# Reading an antibody interface with a TusA family sulfurtransferase

The target is a sulfurtransferase TusA family protein from a Deltaproteobacteria bacterium: MHRLRAGHRDDLRARVTPPLELDLRGVKCPLSWAKAKVRLEALPRGAELDLLLDDPQAVRDIPRAAEAAGHHVVAVAHETERWRIRIEA

The starting binder is an antibody Fv: VH: QVQLVQSGAEVKKPGASVKVSCRASGYTITTSKMHWVRQAPGQGLEWMGWSIPLFGLTNYTQKFQGRVTLTTDTSINTAYMELSRLRPDDTAVYYCARGGGWERYKYALDPWGQGTLVTVSS VL: QSVLTQPPSASGSPGQSVTISCTGTSNDVGDDDYLSWYQHHPGKAPKLMIYEVNKRFSGVPDRFSGSKSGNTASLTVSGLQAEDEADYYCNSKYNKRTLVFGGGTKLTVL

Co-folded model of the target and the binder:
Amino acid sequence: MHRLRAGHRDDLRARVTPPLELDLRGVKCPLSWAKAKVRLEALPRGAELDLLLDDPQAVRDIPRAAEAAGHHVVAVAHETERWRIRIEA
Amino acid sequence: QVQLVQSGAEVKKPGASVKVSCRASGYTITTSKMHWVRQAPGQGLEWMGWSIPLFGLTNYTQKFQGRVTLTTDTSINTAYMELSRLRPDDTAVYYCARGGGWERYKYALDPWGQGTLVTVSS
Amino acid sequence: QSVLTQPPSASGSPGQSVTISCTGTSNDVGDDDYLSWYQHHPGKAPKLMIYEVNKRFSGVPDRFSGSKSGNTASLTVSGLQAEDEADYYCNSKYNKRTLVFGGGTKLTVL
């Protein structure tokens, strides 16, 4: 589950275009950051990417790494059995 | 309903530090940005910085870098702003405000705390 | 880096319309649509009125509207009422990670 795909959140604000998703559940650091970094670097400036994470270390470390790399952590949510972190490239 | 309630007014001497608290209710502060904004007498609103406590992330304007520290006590859902080496021109009302994001209004601030007057005088 | 420029004051009679400008650069107002307006009555917390240039925050009367052209955003208050007398601030994303406020406009209802 590492391919980039359109977001699928059940957001009742139906007019909002879903952001792209990268499902990193089951992927541990540092590989999870490596995959996220590649995807973020490929996106146009200002594009958003939702990361799905279940590794506690990735949840702590990826937001800091993304900010250090010049991306912007927009939002975080703790969903059932996963974290969703929105990052703007 | 989401609310931010700040600590009371403070009077400080130059060179001291002040620590303003901002207690949140209606949401958990560790996962959201908390912004700090001040207004000196006769002046406009001045954005100071933000933090996301869960990630240990902070960002301050260059003006406040090195003098401002943003911390959180998660057990009481409270954010703190500490400003050190106070000068008389740090006299202002200091506000906390929740930043938007996800399903909240991105880059907009709502709600705001009621404000905390900090007076710095000799 | 630029400070968002607002007129220091504006005025209108009850029932009239007033427009408050907020001028920046392509690095803030002109960069994207993350611009908001706040109403501030002295002694109270600022209130979010408009977000994303032209969207009214929950509970804000429809006589408040926002727009943008190039590097200038505008807040229009129509049907002025006495309670609209307040300070108004624009606020924009600046650089990817920071915010900047305009200098503020004192709106007087005559």
């Amino acid at each position: 589950m590492h391919r980039l795909r359109a977001g699928h959140r059940d957001d009742l604000r139906a007019r909002v275009t879903p952001p792209l998703e990268l499902d990193l559940r089951g992927v541990k650091c540092p590989l999870s950051w490596a995959k996220a970094k590649v995807r973020l670097e490929a996106l146009p400036r200002g594009a958003e990417l939702d990361l799905l994470l279940d590794d506690p270390q990735a949840v702590r470390d990826i937001p800091r790494a993304a900010e250090a790399a010049g991306h912007h952590v927009v939002a975080v949510a703790h969903e059932t059995e996963r974290w969703r972190i929105r990052i703007e490239a | 309903q989401v609310q931010l309630v700040q600590s009371g007014a403070e009077v400080k001497k130059p060179g001291a530090s002040v620590k303003v608290s901002c207690r949140a209710s209606g949401y958990t502060i560790t996962t959201s940005k908390m912004h700090w904004v001040r207004q000196a007498p006769g002046q406009g609103l001045e954005w100071m910085g933000w933090s996301i406590p869960l990630f240990g992330l902070t960002n301050y304007t260059q003006k406040f870098q090195g003098r401002v520290t943003l911390t959180t006590d998660t057990s009481i859902n409270t954010a703190y702003m500490e400003l050190s080496r106070l000068r008389p021109d740090d006299t202002a009302v200091y506000y906390c405000a929740r930043g938007g994001g996800w399903e909240r209004y991105k880059y907009a601030l709502d709600p705001w705390g009621q404000g905390t007057l900090v007076t710095v005088s000799s | 880096q630029s400070v968002l420029t607002q007129p220091p004051s504006a005025s209108g009679s009850p029932g009239q319309s007033v427009t408050i400008s907020c001028t920046g650069t392509s690095n803030d107002v002109g960069d994207d649509d993350y611009l908001s307006w706040y109403q501030h009555h002295p002694g109270k917390a600022p209130k979010l009125m408009i977000y994303e240039v032209n969207k009214r925050f929950s509970g804000v009367p429809d006589r408040f509207s926002g727009s943008k052209s190039g590097n200038t955003a505008s807040l229009t208050v129509s049907g002025l009422q006495a309670e609209d007398e307040a300070d108004y601030y624009c606020n924009s994303k600046y650089n990817k990670r920071t915010l900047v406020f305009g200098g503020g406009t004192k709106l007087t209802v005559l």

Numbering runs sequentially along each chain. The site spans a target helix bearing P63, R64 and E67 and nearby strands bearing E48, H72 to A77, and W83 to E88. All structures and binding outcomes here come from computation, not experiment. Each mutant is compared with the parent, the best design so far.

## Heavy-chain L54→V, light-chain D33→N

Heavy-chain L54 rests against target W83, while light-chain D33 has no stable contact. What follows from shortening one and neutralizing the other?

Prediction: The pair is neutral, and the parent stays. V54 still reaches target W83 and N33 remains unengaged, so the interface appears little changed.

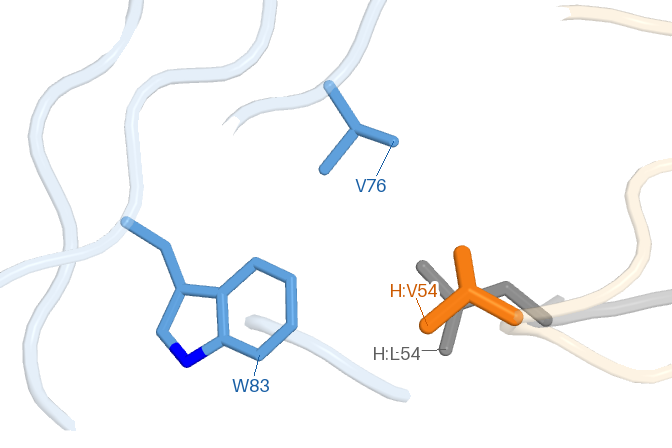
Heavy-chain L54→V near target V76 and W83, with the old side chain gray, the new one orange and target residues blue. In every panel, a dashed line is a polar contact in that particular model; the description keeps to bonds found in a majority of the models.

## Heavy-chain F55→A and K106→P, light-chain R97→Y

Heavy-chain F55 lies against target P63, V73 and V76, its backbone hydrogen-bonding to R64. Heavy-chain K106 forms salt bridges with target E48 and E88, and light-chain R97 with target E67. How does replacing all three fare?

Prediction: Computed binding goes up, and this mutant becomes the parent. The pose shifts, with A55 retaining target P63 and R64, and P106 meeting target V74. Y97 contacts target E67 and H72 and hydrogen-bonds to the G70 backbone. A closer fit may outweigh the lost salt bridges, though no substitution can be credited alone.

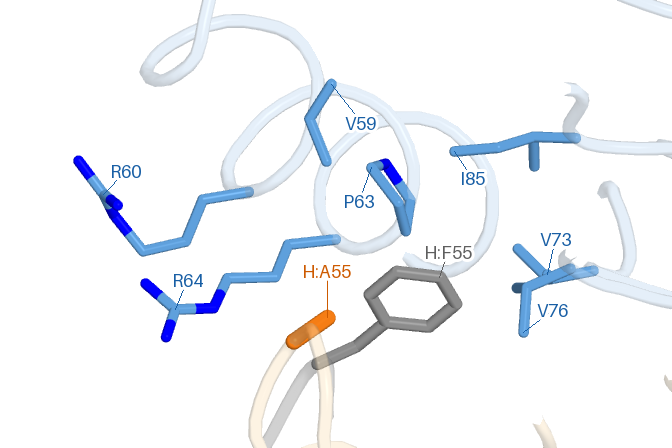
Heavy-chain F55→A near target P63, R64, V73 and V76.

## Heavy-chain L54→G and G101→E

L54 in CDR-H2 now contacts target V59 and W83, and G101 in CDR-H3 grazes target A75 and V76. What if one loses its side chain and the other gains an acid?

Prediction: The mutant underperforms badly in silico, with no reliable docking. Glycine may leave a hydrophobic gap, or glutamate may crowd a nonpolar surface.

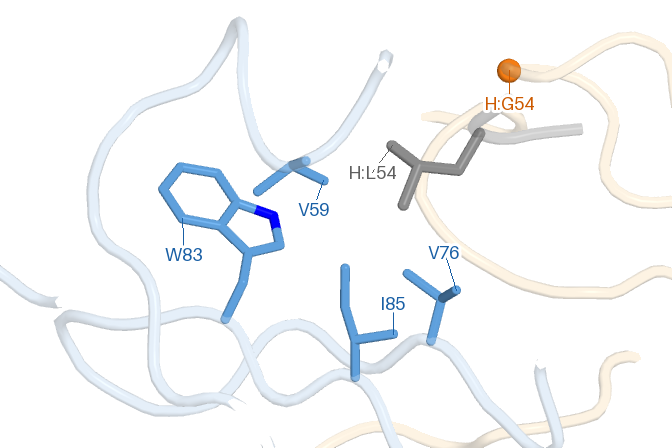
Heavy-chain L54→G near target V59 and W83.

## Heavy-chain L57→M and G100→T, light-chain Y34→W

Heavy-chain L57 lies along target P63, R64 and E67, and heavy-chain G100 shares a backbone hydrogen bond with target V76. Light-chain Y34 hydrogen-bonds to target E48. What do these replacements bring?

Prediction: They are strongly deleterious, leaving the complex uncertain. Threonine could distort the backbone contact and tryptophan lacks tyrosine's hydroxyl, but the cause is unresolved.

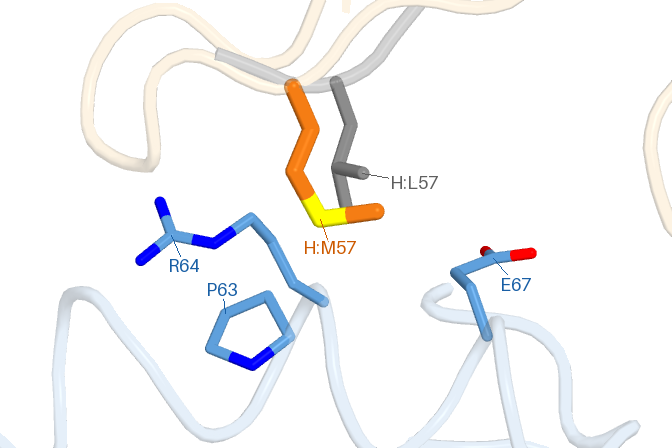
Heavy-chain L57→M near target P63, R64 and E67.

## Heavy-chain A55→Y

A55 touches target P63 and bonds to target R64 through its backbone. How does an aromatic ring fare here?

Prediction: This single substitution severely impairs binding, and no dependable pose emerges. Phenylalanine fitted the starting pose, so the shifted arrangement probably lacks room for a ring, or for its added hydroxyl.

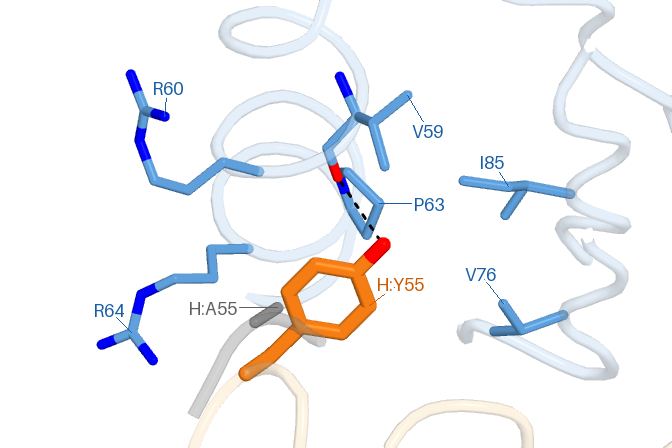
Heavy-chain A55→Y near target R60, P63 and R64.

## Heavy-chain S32→R and L54→F

S32 in CDR-H1 brushes target V76, and L54 sits against target V59 and W83. What happens when both grow?

Prediction: Computed binding drops steeply, and the binder cannot be placed reliably. Either side chain might overcrowd this hydrophobic patch.

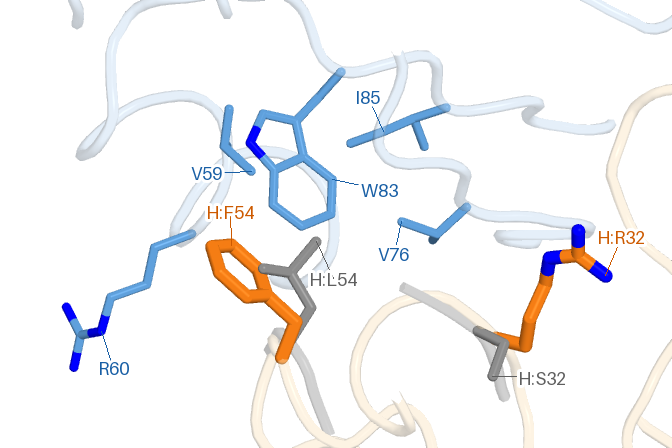
Heavy-chain L54→F and S32→R near target V59, V76 and W83.

## Heavy-chain I52→D and Y107→G

I52 covers target V73, and Y107 covers target V74. What do aspartate and glycine do in their place?

Prediction: The pair is harmful, and the docking becomes uncertain. Both substitutions remove nonpolar contact with a valine, which plausibly explains the decline.

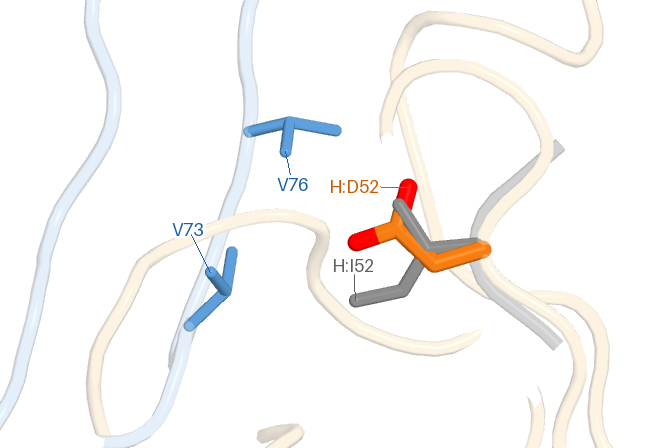
Heavy-chain I52→D, laid onto the parent's pose, near target V73 and V76.

## Heavy-chain L54→V and Y105→G

L54 contacts target V59 and W83, whereas Y105 in CDR-H3 has no lasting contact. What comes of trimming both?

Prediction: The mutant greatly outperforms the parent in silico and replaces it. V54 keeps both partners, and G105 stays unengaged. Heavy-chain W102 gains a hydrogen bond to target D50, while heavy-chain K33 and G100 lose theirs to target H72 and V76. Glycine may let CDR-H3 settle differently, since L54→V appeared earlier in a neutral mutant, but that involved another parent and proves little.

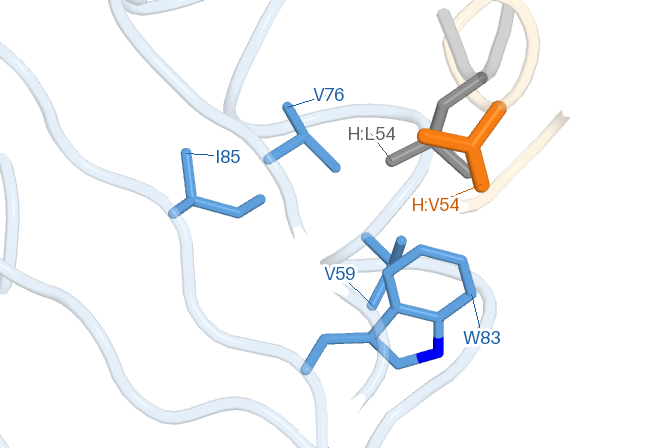
Heavy-chain L54→V near target V59, V76 and W83.

## Heavy-chain W102→P

W102 hydrogen-bonds to target D50 and spreads across target A75 to A77 and R84 to R86. What does the much smaller proline do?

Prediction: It improves binding and is carried forward. P102 contacts target A75, A77 and R84, and its backbone hydrogen-bonds to target R86. Proline's constrained ring may hold the loop in a suitable shape, compensating for the smaller footprint.

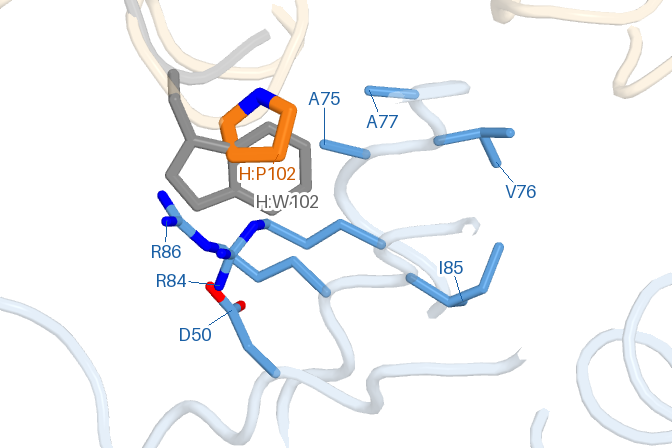
Heavy-chain W102→P near target D50, A75, A77, R84 and R86.

## Heavy-chain V54→A, G100→A and P102→L

V54 meets target V59 and W83, G100 skims target A75, and P102 sits on target A75, A77 and R84 while bonding to R86. How do these nonpolar exchanges fare?

Prediction: Together they are very harmful. A54 only grazes its neighbors, A100 makes no stable contact, and L102 lacks the backbone bond. Light-chain Y34 also loses its contacts with target E48 and R86. Looser packing and an altered loop may both contribute.

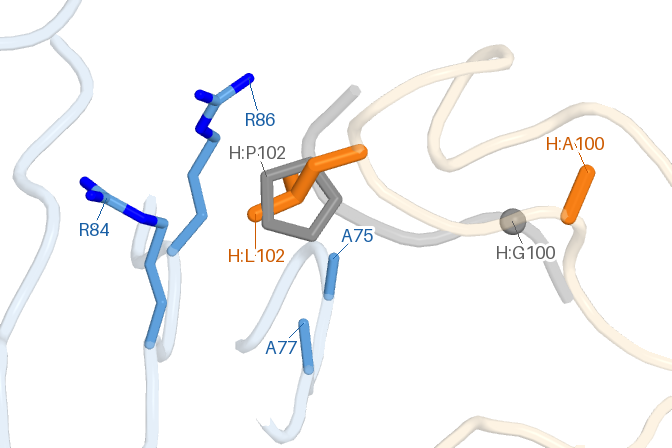
Heavy-chain P102→L and G100→A near target A75, A77, R84 and R86.

## Light-chain D31→Y and K93→R

Neither D31 in CDR-L1 nor K93 in CDR-L3 holds a steady contact in this parent. Does changing them matter?

Prediction: The pair is beneficial and gives the new parent. Y31 rests against target E88 and hydrogen-bonds to it, while R93 forms a salt bridge with it. Heavy-chain P102 trades its backbone bond to target R86 for packing. Engaging the target's carboxylate likely helps, though each substitution's share is unknown.

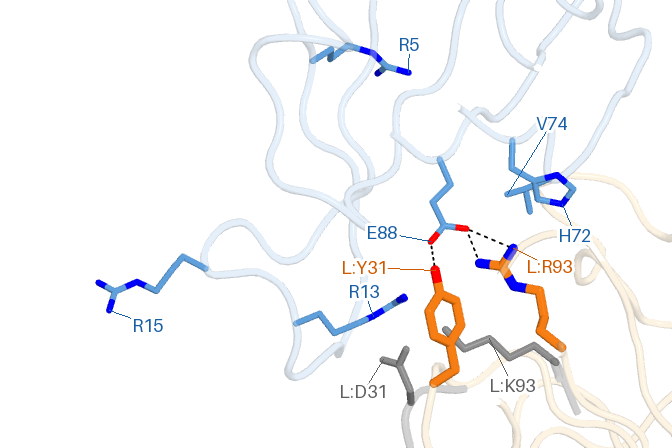
Light-chain D31→Y and K93→R near target H72, V74 and E88.

## Heavy-chain T31→S, S32→G and L57→I

T31 contacts target H78, S32 lightly touches target V76, and L57 lines target P63, R64 and E67. What do these modest changes do?

Prediction: They are harmless but bring no clear gain, so the parent stays. S31 and G32 hydrogen-bond to the backbones of target H78 and V76, and I57 preserves the helix contacts. Heavy-chain P102 loses target R86, perhaps offsetting the new bonds.

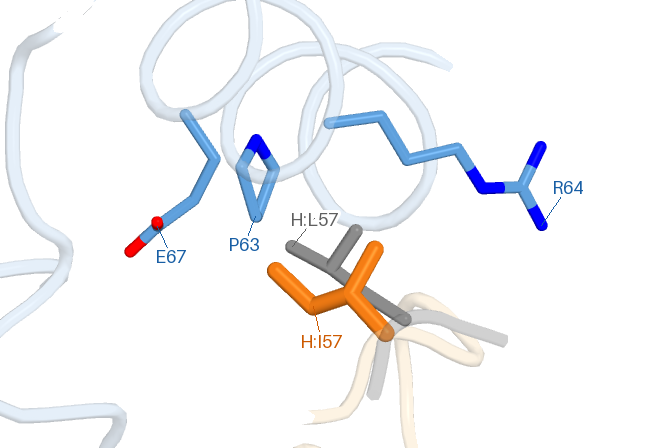
Heavy-chain L57→I near target P63, R64 and E67.

## Heavy-chain I52→P, light-chain Y34→H

Heavy-chain I52 rests on target V73. Light-chain Y34 hydrogen-bonds to target E48 and R86 and leans on V74. What follows from proline and histidine here?

Prediction: Computed binding falls sharply, with no trustworthy pose. Proline may bend CDR-H2, and histidine may be too short to bridge the charged pair.

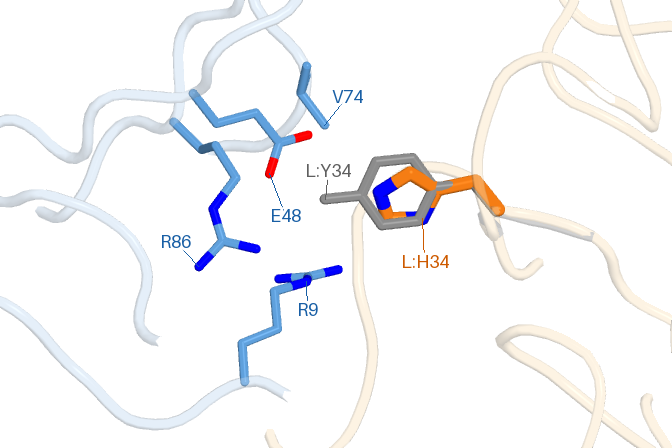
Light-chain Y34→H, laid onto the parent's pose, near target E48, V74 and R86.

## Heavy-chain T31→L, light-chain D32→W and Y34→R

Heavy-chain T31 touches target H78, light-chain D32 has no stable partner, and light-chain Y34 engages target E48, V74 and R86. How does this combination compare?

Prediction: It underperforms by a wide margin in silico. L31 adds target W83, and W32 finds no partner. R34 forms a salt bridge with target E48 but loses V74 and R86, and heavy-chain P102 and P106 leave target A75. One charge pair seems a poor replacement for tyrosine's mixed contacts, though the other substitutions may contribute.

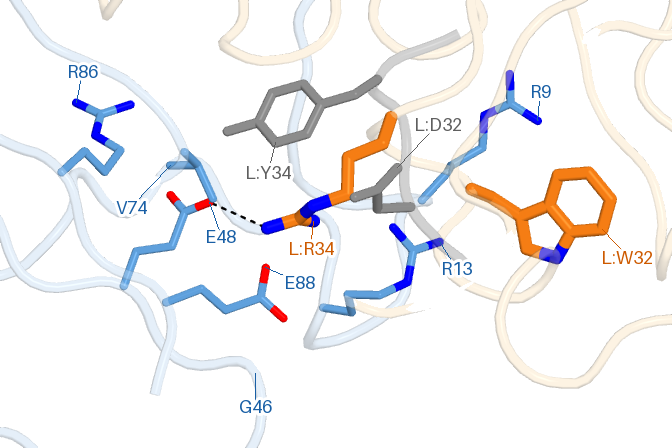
Light-chain Y34→R and D32→W near target E48, V74 and R86.

## Heavy-chain L57→F and Y107→S

L57 lies on target P63, R64 and E67, while Y107 covers target V74 and hydrogen-bonds to H72. What if one gains a ring and the other loses one?

Prediction: The exchange impairs binding. F57 loses target P63, and S107 has no stable contact. Serine keeps a hydroxyl but probably lacks the reach to use it.

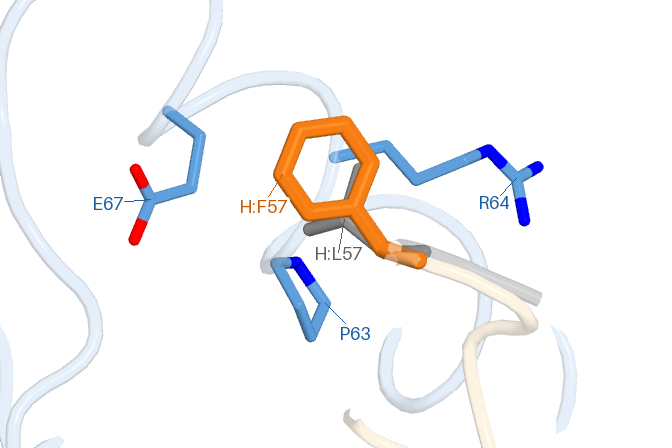
Heavy-chain L57→F near target P63, R64 and E67.

## Heavy-chain K33→M and L57→Y, light-chain Y31→Q

Heavy-chain K33 hydrogen-bonds to the target V73 backbone, heavy-chain L57 lines the target helix, and light-chain Y31 engages target E88. What results from replacing them?

Prediction: The mutant is highly deleterious, and the pose shifts. M33 touches target V74 and A75 but cannot make lysine's hydrogen bond. Y57 loses target P63, and Q31 loses target E88. Any of these losses could matter.

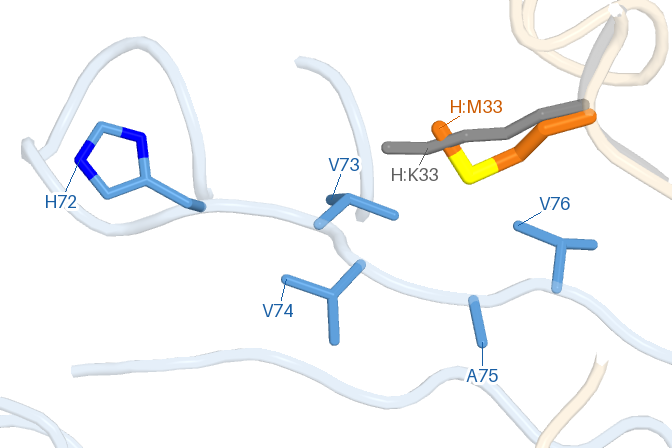
Heavy-chain K33→M near target V73, V74 and A75.

## Heavy-chain T31→W, L57→E and Y107→F

T31 meets target H78, L57 contacts target P63, R64 and E67, and Y107 engages target H72 and V74. Where do these substitutions lead?

Prediction: Computed binding goes far down. W31 adds target W83, but E57 loses target P63 and places an acid beside target E67. F107 keeps target V74 without the H72 bond, and light-chain Y34 loses target V74 and R86. The scattered losses probably outweigh the added contact.

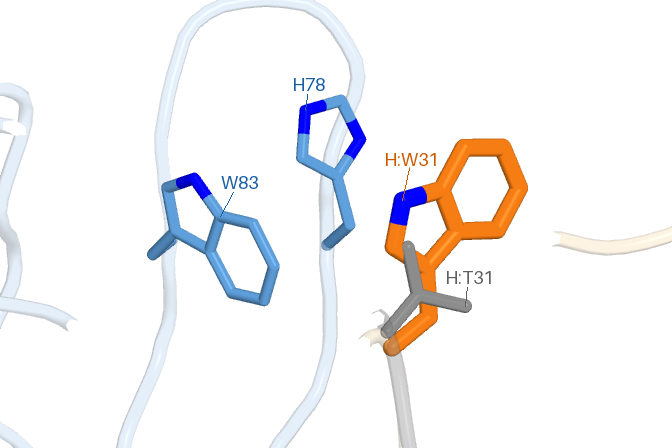
Heavy-chain T31→W near target H78 and W83.

## What this target wants from a binder

The best design carries heavy-chain L54→V, F55→A, W102→P, Y105→G and K106→P with light-chain D31→Y, K93→R and R97→Y. It far outperforms the start in silico, with a confidently modelled interface.

Its sequence is: VH: QVQLVQSGAEVKKPGASVKVSCRASGYTITTSKMHWVRQAPGQGLEWMGWSIPVAGLTNYTQKFQGRVTLTTDTSINTAYMELSRLRPDDTAVYYCARGGGPERGPYALDPWGQGTLVTVSS VL: QSVLTQPPSASGSPGQSVTISCTGTSNDVGYDDYLSWYQHHPGKAPKLMIYEVNKRFSGVPDRFSGSKSGNTASLTVSGLQAEDEADYYCNSRYNKYTLVFGGGTKLTVL

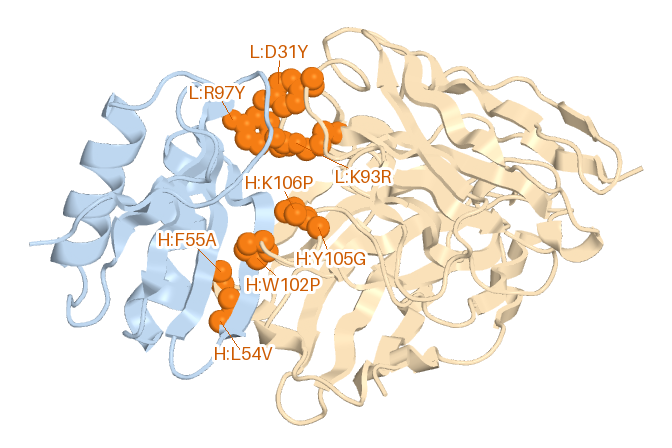
The final complex, with the target pale blue, the binder pale orange and side chains that differ from the start as orange spheres.

The predictions favor compact nonpolar side chains in CDR-H2: heavy-chain I52 on target V73, V54 between target V59 and W83, A55 by target P63, and leucine or isoleucine at 57 along the helix. In CDR-H3 they favor prolines at 102 and 106 over the target strands, with glycine at 105.

They also favor well-placed polar groups. Heavy-chain K33 bonds to the target V73 backbone, and heavy-chain Y107 to target H72. Light-chain Y34 bridges target E48 and R86, light-chain Y31 and R93 engage target E88, and light-chain K96 and Y97 hold target G70 and H72.

The clearest predicted liability is tyrosine at heavy-chain 55. Mutants also fare poorly with glycine, alanine or phenylalanine at heavy-chain 54, bulk at heavy-chain 31, rings or an acid at heavy-chain 57, or replacement of heavy-chain I52, heavy-chain Y107 or light-chain Y34. Those substitutions all come in combinations, so the case against each is less certain.